Substitutions in a minibinder against cyclo(L-leucyl-L-leucyl) synthase

The target was cyclo(L-leucyl-L-leucyl) synthase from Bacillus subtilis. Its binding site combined a strand and helix near the N-terminus with a helix near the C-terminus. Every structure and every effect on binding described here was predicted by computation, not measured.

Target sequence: MTGMVTERRSVHFIAEALTENCREIFERRRHVLVGISPFNSRFSEDYIYRLIGWAKAQFKSVSVLLAGHEAANLLEALGTPRGKAERKVRKEVSRNRRFAERALVAHGGDPKAIHTFSDFIDNKAYQLLRQEVEHAFFEQPHFRHACLDMSREAIIGRARGVSLMMEEVSEDMLNLAVEYVIAELPFFIGAPDILEVEETLLAYHRPWKLGEKISNHEFSICMRPNQGYLIVQEMAQMLSEKRITSEG

Starting binder, 71 residues: HNFSPEIRETIKVFRLINEQVGPQSPEIRSTWQQIDASDDPAELLRLFPQFEAAVKRFMAEADAAEARDRQ

Structure prediction before any mutation:
């Protein structure tokens, strides 16, 4: 087997950097933090296998970020009782961990480089970043509303994934779900300090609307200079979604 | 150039694809060069399917090579 197989696997995804600084970090190819969200049908075993394969082909080292217990707040917002929601999150995170472990081993990565938000509850860098996020959330209405908008998108996306039609997203639902947004944000703005790496990009398949505002300096919260964000999408999907064609 | 929003978005996507996989495919690179040089919307609409087909052929070749290596 030659290195050509690894290079060929790298052609199934296309990456877009959020900002010029993100592009510069991406071009150095040192480290990527692959985000895998719970309760999202996109993250099948095959998809995770191919995504981690792409990451390993593109970057010197790869880590994976899974959700913490705060993902239960998303299910509670949708009406799942707390105990059941917590059990579902544990099961879902365990499943995604197994898929990520298998993929890392298969592609020559480090299967121990898989983390959840909960792994860092006692980490000093995480605590400081979390405090910055919480302070901004409670003190800056504009930032708080942007976080609540992110939680609205998470609730609507999750409801669609379980085939629920929602007429209205209540304020109680938003406030419950936003704890997930607050818990994850440290990894979007300062993951290098948390993971003890020189620099990284968080890689995910969706545009990060809150991050666009953060990058435009709309809030006191800033991405660290060594933190980037990378939109990673399957090439086949990009071709079909962005295509302008003469219709047959 | 003041192309329609749809054409501008397609060019943006195809530029990104060419930057990342064009070095491995003369066909993709050549078709991108024609798109990049064009200021004619009608020509772009003819070239877009050609670029898409070039990318699909490249991906199919990569999949086939991967399958052979697994045997």
């Amino acid at each position: 087997m030659t290195g050509m197989v690894t290079e060929r696997r790298s052609v199934h995804f296309i990456a877009e950097a959020l900002t010029e600084n993100c592009r510069e970090i991406f071009e150095r190819r040192r480290h990527v933090l692959v985000g895998i969200s719970p309760f999202n049908s996109r993250f099948s075993e095959d998809y995770i296998y191919r995504l981690i394969g792409w990451a390993k082909a593109q970057f010197k080292s790869v880590s994976v970020l899974l959700a913490g217990h705060e993902a239960a707040n998303l299910l509670e917002a949708l009406g799942t009782p707390r105990g059941k929601a917590e059990r579902k999150v544990r099961k879902e995170v365990s499943r995604n961990r197994r898929f990520a472990e298998r993929a890392l081993v298969a592609h020559g990565g480090d299967p121990k480089a898989i983390h959840t938000f909960s792994d860092f509850i006692d980490n000093k860098a995480y605590q400081l970043l979390r405090q910055e996020v919480e302070h901004a959330f409670f003190e800056q209405p504009h930032f708080r509303h942007a976080c609540l908008d992110m939680s609205r998108e998470a609730i609507i996306g999750r409801a669609r994934g379980v085939s629920l039609m929602m007429e209205e997203v209540s304020e109680d639902m938003l406030n419950l779900a936003v704890e997930y947004v607050i818990a994850e944000l440290p990894f979007f703005i300062g993951a290098p300090d948390i993971l003890e790496v020189e620099e990284t990009l968080l890689a995910y398949h969706r545009p990060w609307k809150l991050g666009e505002k953060i990058s435009n300096h709309e809030f006191s919260i800033c991405m660290r200079p060594n933190q980037g964000y990378l939109i990673v999408q399957e090439m086949a999907q990009m071709l079909s979604e962005k295509r302008i064609t003469s219709e047959g | 150039h003041n192309f329609s929003p749809e054409i501008r978005e397609t060019i943006k996507v195809f530029r990104l694809i060419n930057e990342q996989v064009g070095p491995q495919s003369p066909e993709i690179r050549s078709t991108w060069q024609q798109i990049d040089a064009s200021d004619d919307p009608a020509e772009l609409l003819r070239l877009f399917p050609q670029f898409e087909a070039a990318v699909k052929r490249f991906m199919a070749e990569a999949d086939a090579a991967e399958a052979r290596d697994r045997q």

The binder's first helix lay against target I14, E16 and M238, while its third covered target V11, M235 and L239. Below, target residues are always labelled as such, and all others belong to the binder.

Trial 1 made T10D in the first helix and F58Q in the third, and came out ahead of the starting design in the prediction. T10 had grazed target R243 and I244, whereas D10 brushed target K242, a plausible partner for an acid. F58 had rested on target V11, which Q58 only skimmed. Neither substitution could be credited alone, and both entered the current lead.

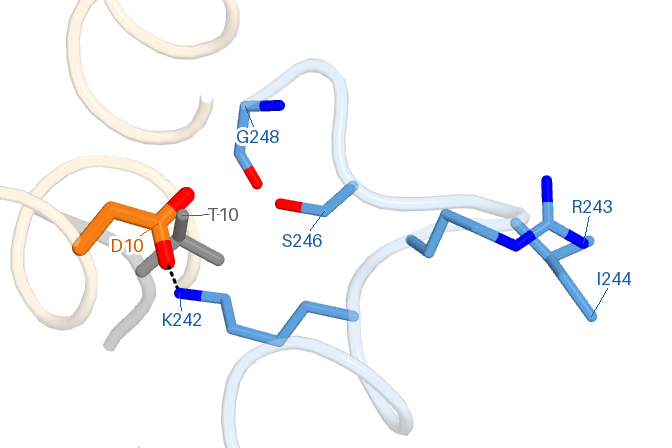
T10D near target K242, R243 and I244, with the old side chain gray, the new one orange and target residues blue. Throughout, dashed lines are the polar contacts of just the one model drawn; the discussion ignores those that don't recur across predictions.

Trial 2, F48E with P49K in the third helix, came out behind the current lead in the prediction. Neither position held a lasting target contact before or after, yet the binder shifted and K12 lost its salt bridge to target E16. Replacing a phenylalanine with a charge may have disturbed the binder's own packing.

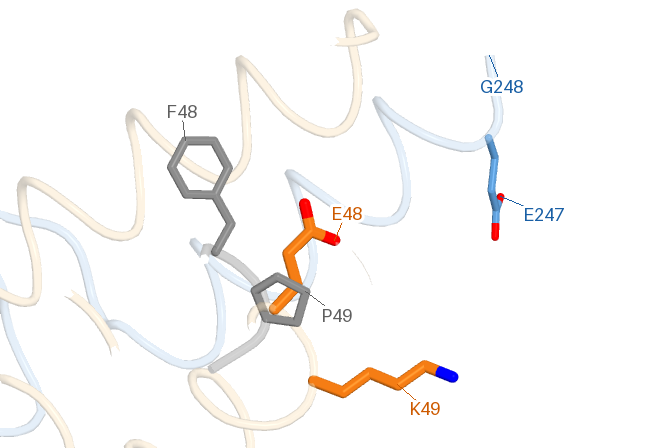
F48E and P49K, with target E247 and G248.

Trial 3 paired I28M in the second helix with L45N in the third and came out about level. Old and new side chains alike made no stable contact with the target. The binder moved, and V21 traded target V11 for target M235, with no evident net benefit.

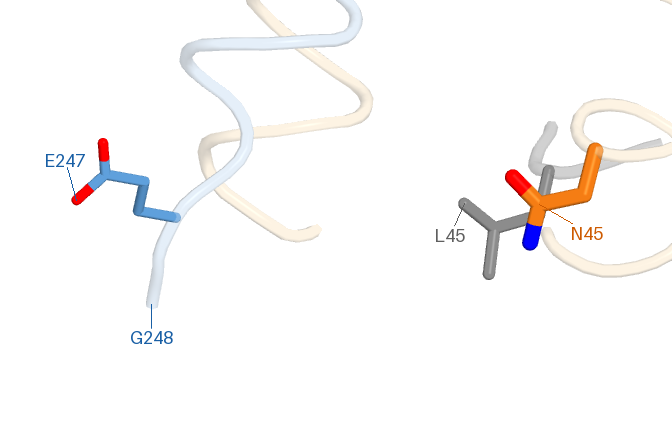
L45N, with target E247 and G248.

In trial 4, E66D and R70N near the binder's C-terminus left the prediction essentially unchanged. E66 had only grazed target H12 and Y49, while D66 formed a salt bridge with target R8. N70 gave up the arginine's hydrogen bond and packing with target Y49, so gain and loss may have cancelled.

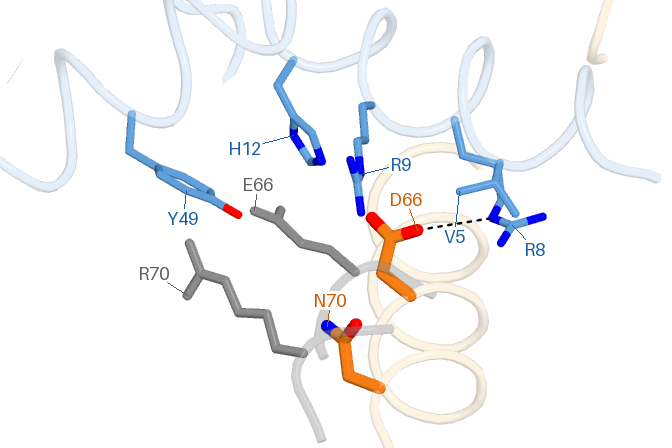
E66D and R70N, with target R8, R9, H12 and Y49.

Trial 5 put A62D and E66F into the third helix and also came out level. Both positions had made only glancing contact. Now D62 formed a salt bridge with target R9, and F66 lay against target D46, Y49 and R50. However, the binder shifted, and K12 and L16 left target E16, perhaps offsetting the new contacts.

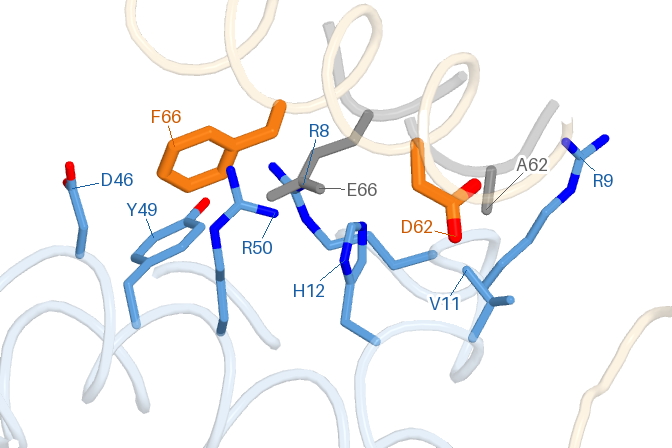
A62D and E66F, with target R9, H12, D46, Y49 and R50.

Trial 6 combined Q20N with L45N and came out far behind in the prediction. In the first helix, Q20 had touched target I14 and F26 and hydrogen-bonded to the backbone of target A15. The variant could not be placed reliably, so its contacts were unknown. L45N had been tolerated alongside I28M, which cast suspicion on the shorter amide at 20, at least in this background.

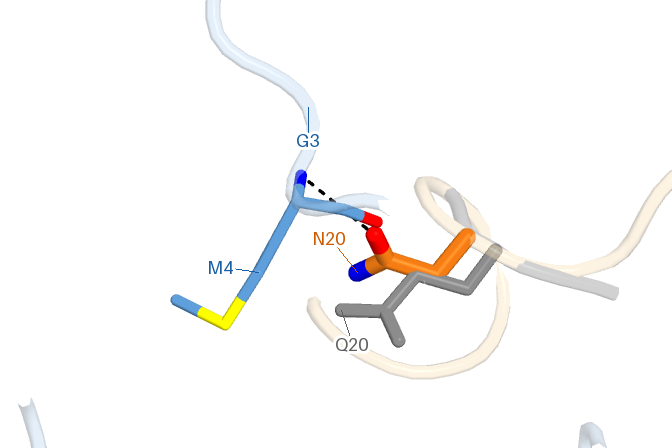
Q20N, with the old binder laid onto the new pose and target G3 and M4 drawn.

With V13I and Q20N, both in the first helix, trial 7 came out far behind as well. V13 had sat against target M238, and again no dependable binding arrangement emerged. Shortening the side chain that reached the target strand was a possible cause, as was the added bulk at 13.

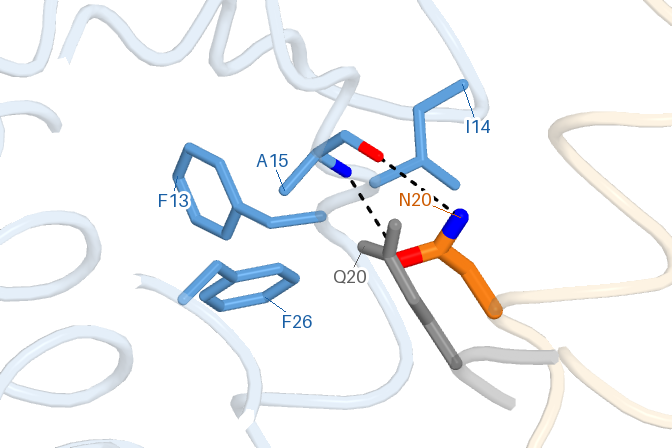
Q20N, with target F13, I14, A15 and F26.

Trial 8 introduced L16Y and E66T, and the prediction put it far behind. L16 had leaned on target E16, but the variant's placement was too uncertain to interpret. Since position 66 had accepted aspartate and phenylalanine in other pairs, a bulky tyrosine beside the target strand seemed the likelier problem.

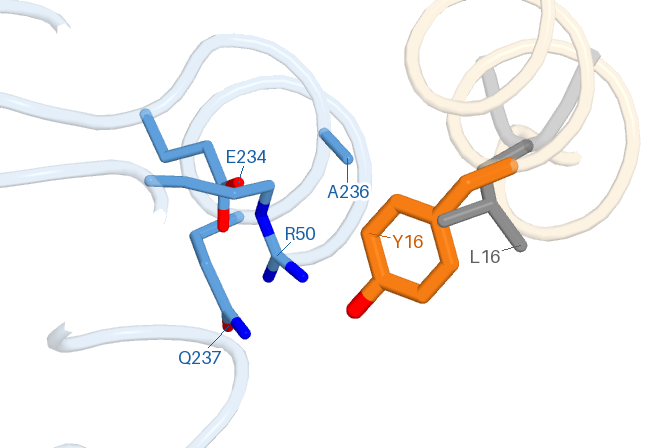
L16Y, with the old binder laid onto the new pose and target R50, E234, A236 and Q237 drawn.

Trial 9, Q58Y with E61M in the third helix, came out behind. Y58 exchanged a faint contact with target V11 for faint ones with target H12 and M235, while position 61 stayed out of the interface. The binder shifted, and V21 and M59 also lost target V11, suggesting that the ring fitted poorly there.

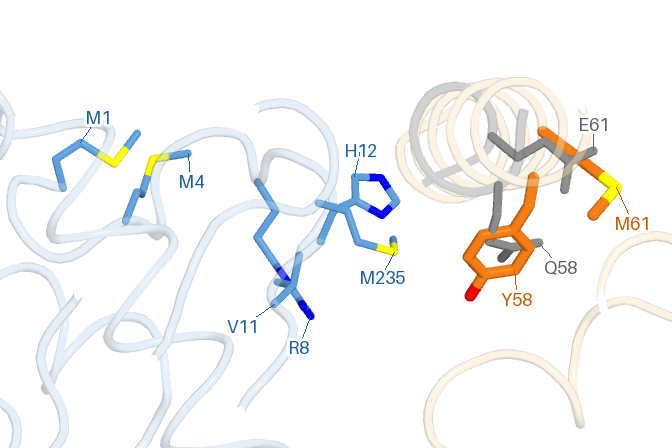
Q58Y and E61M, with target R8, V11, H12 and M235.

Trial 10 brought K56Y and A65E to the third helix and came out ahead in the prediction. Y56 lay on target L239 as the lysine had, probably offering the leucine a broader nonpolar face. A65 had scarcely reached target R8, whereas E65 formed a salt bridge with it. Either could have supplied the gain, and both joined the current lead.

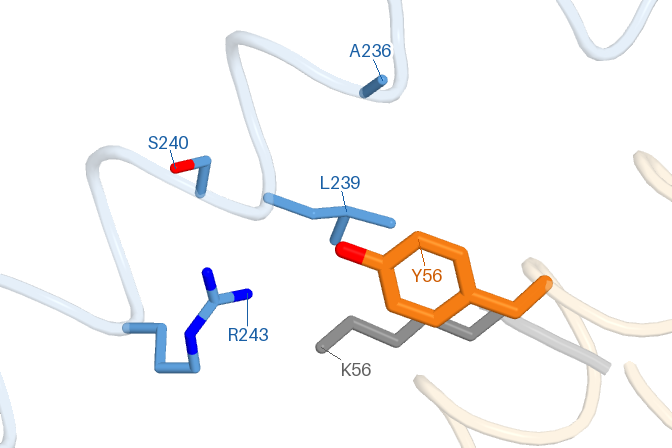
K56Y, with target A236, L239, S240 and R243.

In trial 11, Q58F and R70A came out behind the updated lead. Both glutamine and phenylalanine at 58 contacted target V11, but A70 lost the arginine's salt bridge to target D46 and its packing against target Y49. The binder also moved, taking L16 off target I14. Removing R70 had been neutral alongside E66D, so the ring at 58 may have shared the blame.

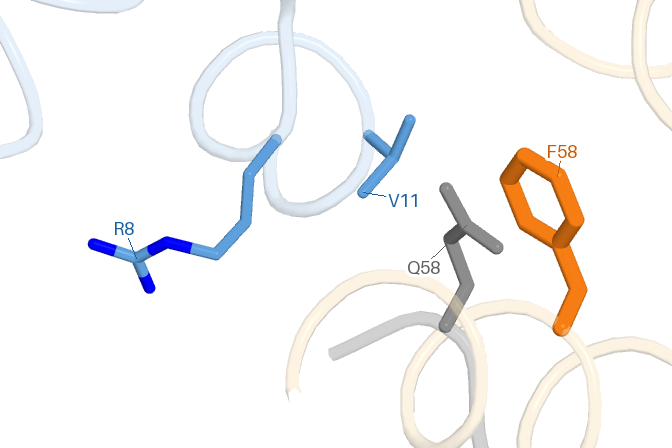
Q58F, with target R8 and V11.

Trial 12 made V13W in the first helix and E52Q in the third, and came out far behind in the prediction. Where valine had touched target M238, tryptophan also spread over target I14, Q233 and K242. Q52 lost the salt bridge to target K242 and instead hydrogen-bonded to the backbone of target L239. The binder shifted, and V55 left target M235. The large ring may have wedged the surfaces out of register, though the lost charge could also have mattered.

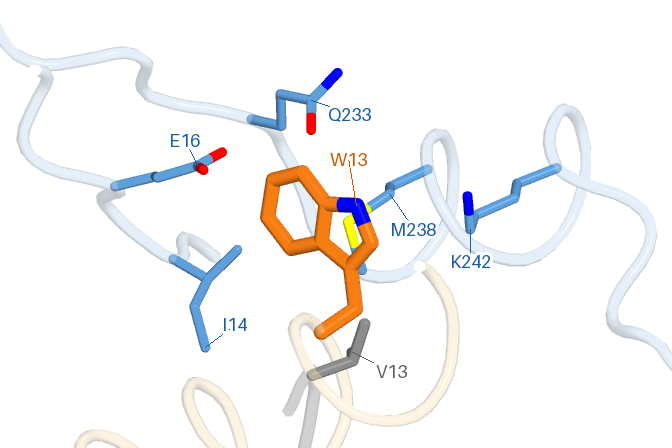
V13W, with target I14, Q233, M238 and K242.

Trial 13 combined Q20N with V55A and came out ahead in the prediction. N20 kept target I14 and the hydrogen bond to the backbone of target A15, but released target F26. In the third helix, A55 retained target M235 and gave up target L239, which I17 now reached. Given the earlier results with Q20N, one inference was that a smaller residue at 55 let the binder settle where asparagine could reach the strand. V55A was never tested alone, and both substitutions were carried forward.

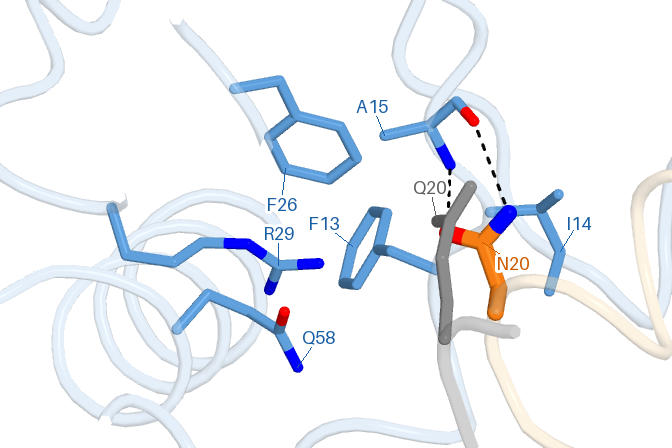
Q20N, with target F13, I14, A15 and F26.

Trial 14, Y56F with D63Q in the third helix, came out far behind the current lead. F56 still rested on target L239, while Q63 touched target H12 without the aspartate's hydrogen bond. Q58 also lost target V11, and R70 its packing against target Y49. The missing hydrogen bond was a plausible cause, but the contacts did not clearly explain so large a drop or exclude a role for the tyrosine hydroxyl.

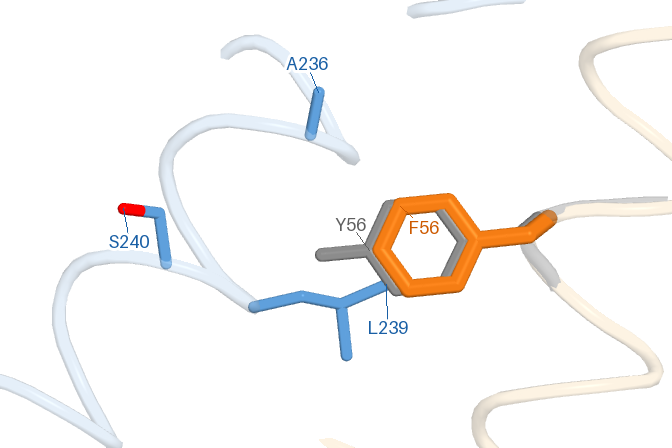
Y56F, with target A236, L239 and S240.

In trial 15, N20Q and Q24Y in the first helix came out behind in the prediction. Q20 preserved the hydrogen bond to target A15. Q24 had merely brushed target E7, whereas Y24 lay on target R9 and V11 and hydrogen-bonded to the backbone of target V5. Meanwhile I17 left target L239 and E52 lost its salt bridge to target K242, losses that may have outweighed the additions.

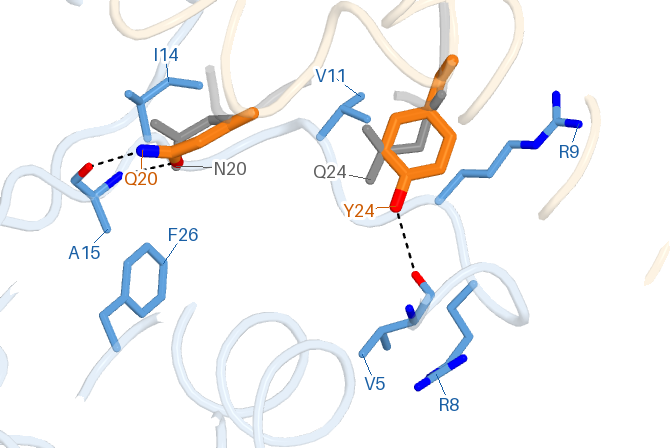
N20Q and Q24Y, with target V5, R9, V11, I14 and A15.

The best design overall came from trial 13 and carried T10D, Q20N, V55A, K56Y, F58Q and A65E. It came out far ahead of the start in the prediction, with moderate confidence in its modelled interface.

Final binder: HNFSPEIREDIKVFRLINENVGPQSPEIRSTWQQIDASDDPAELLRLFPQFEAAAYRQMAEADAEEARDRQ

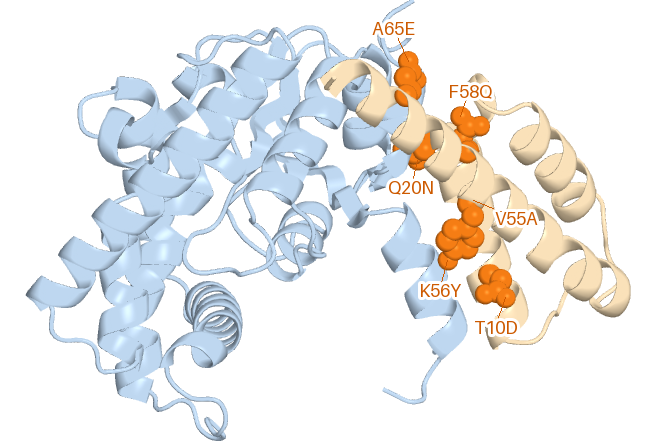
The whole final complex, with the target pale blue, the binder pale orange and side chains that differ from the start as orange spheres.

The predictions favored a nonpolar centre of mostly modest side chains: L16 and I17 on target I14, V21 on target V11, and I17, A55, Y56 and M59 over target M235 and L239. An amide at 20 bonded to the backbone of target A15, with asparagine favored only alongside A55. Around this centre they favored acids facing basic residues, with D10 and E52 at target K242 and D69 at target R9. E65 paired with target R8 when introduced, although that bridge was absent from the final model. The polar residues Q58, D63 and R70 met target V11, H12 and Y49, respectively.

Designs fell behind in the prediction when they placed aromatic rings at 13, 16, 24 or 58, removed the acid at 52 or 63, or put charges at 48 and 49. Because every substitution came in a pair, these cautions were provisional. Overall, the predictions favored preserving the fit on the target's strand and C-terminal helix over adding bulky side chains for extra contact.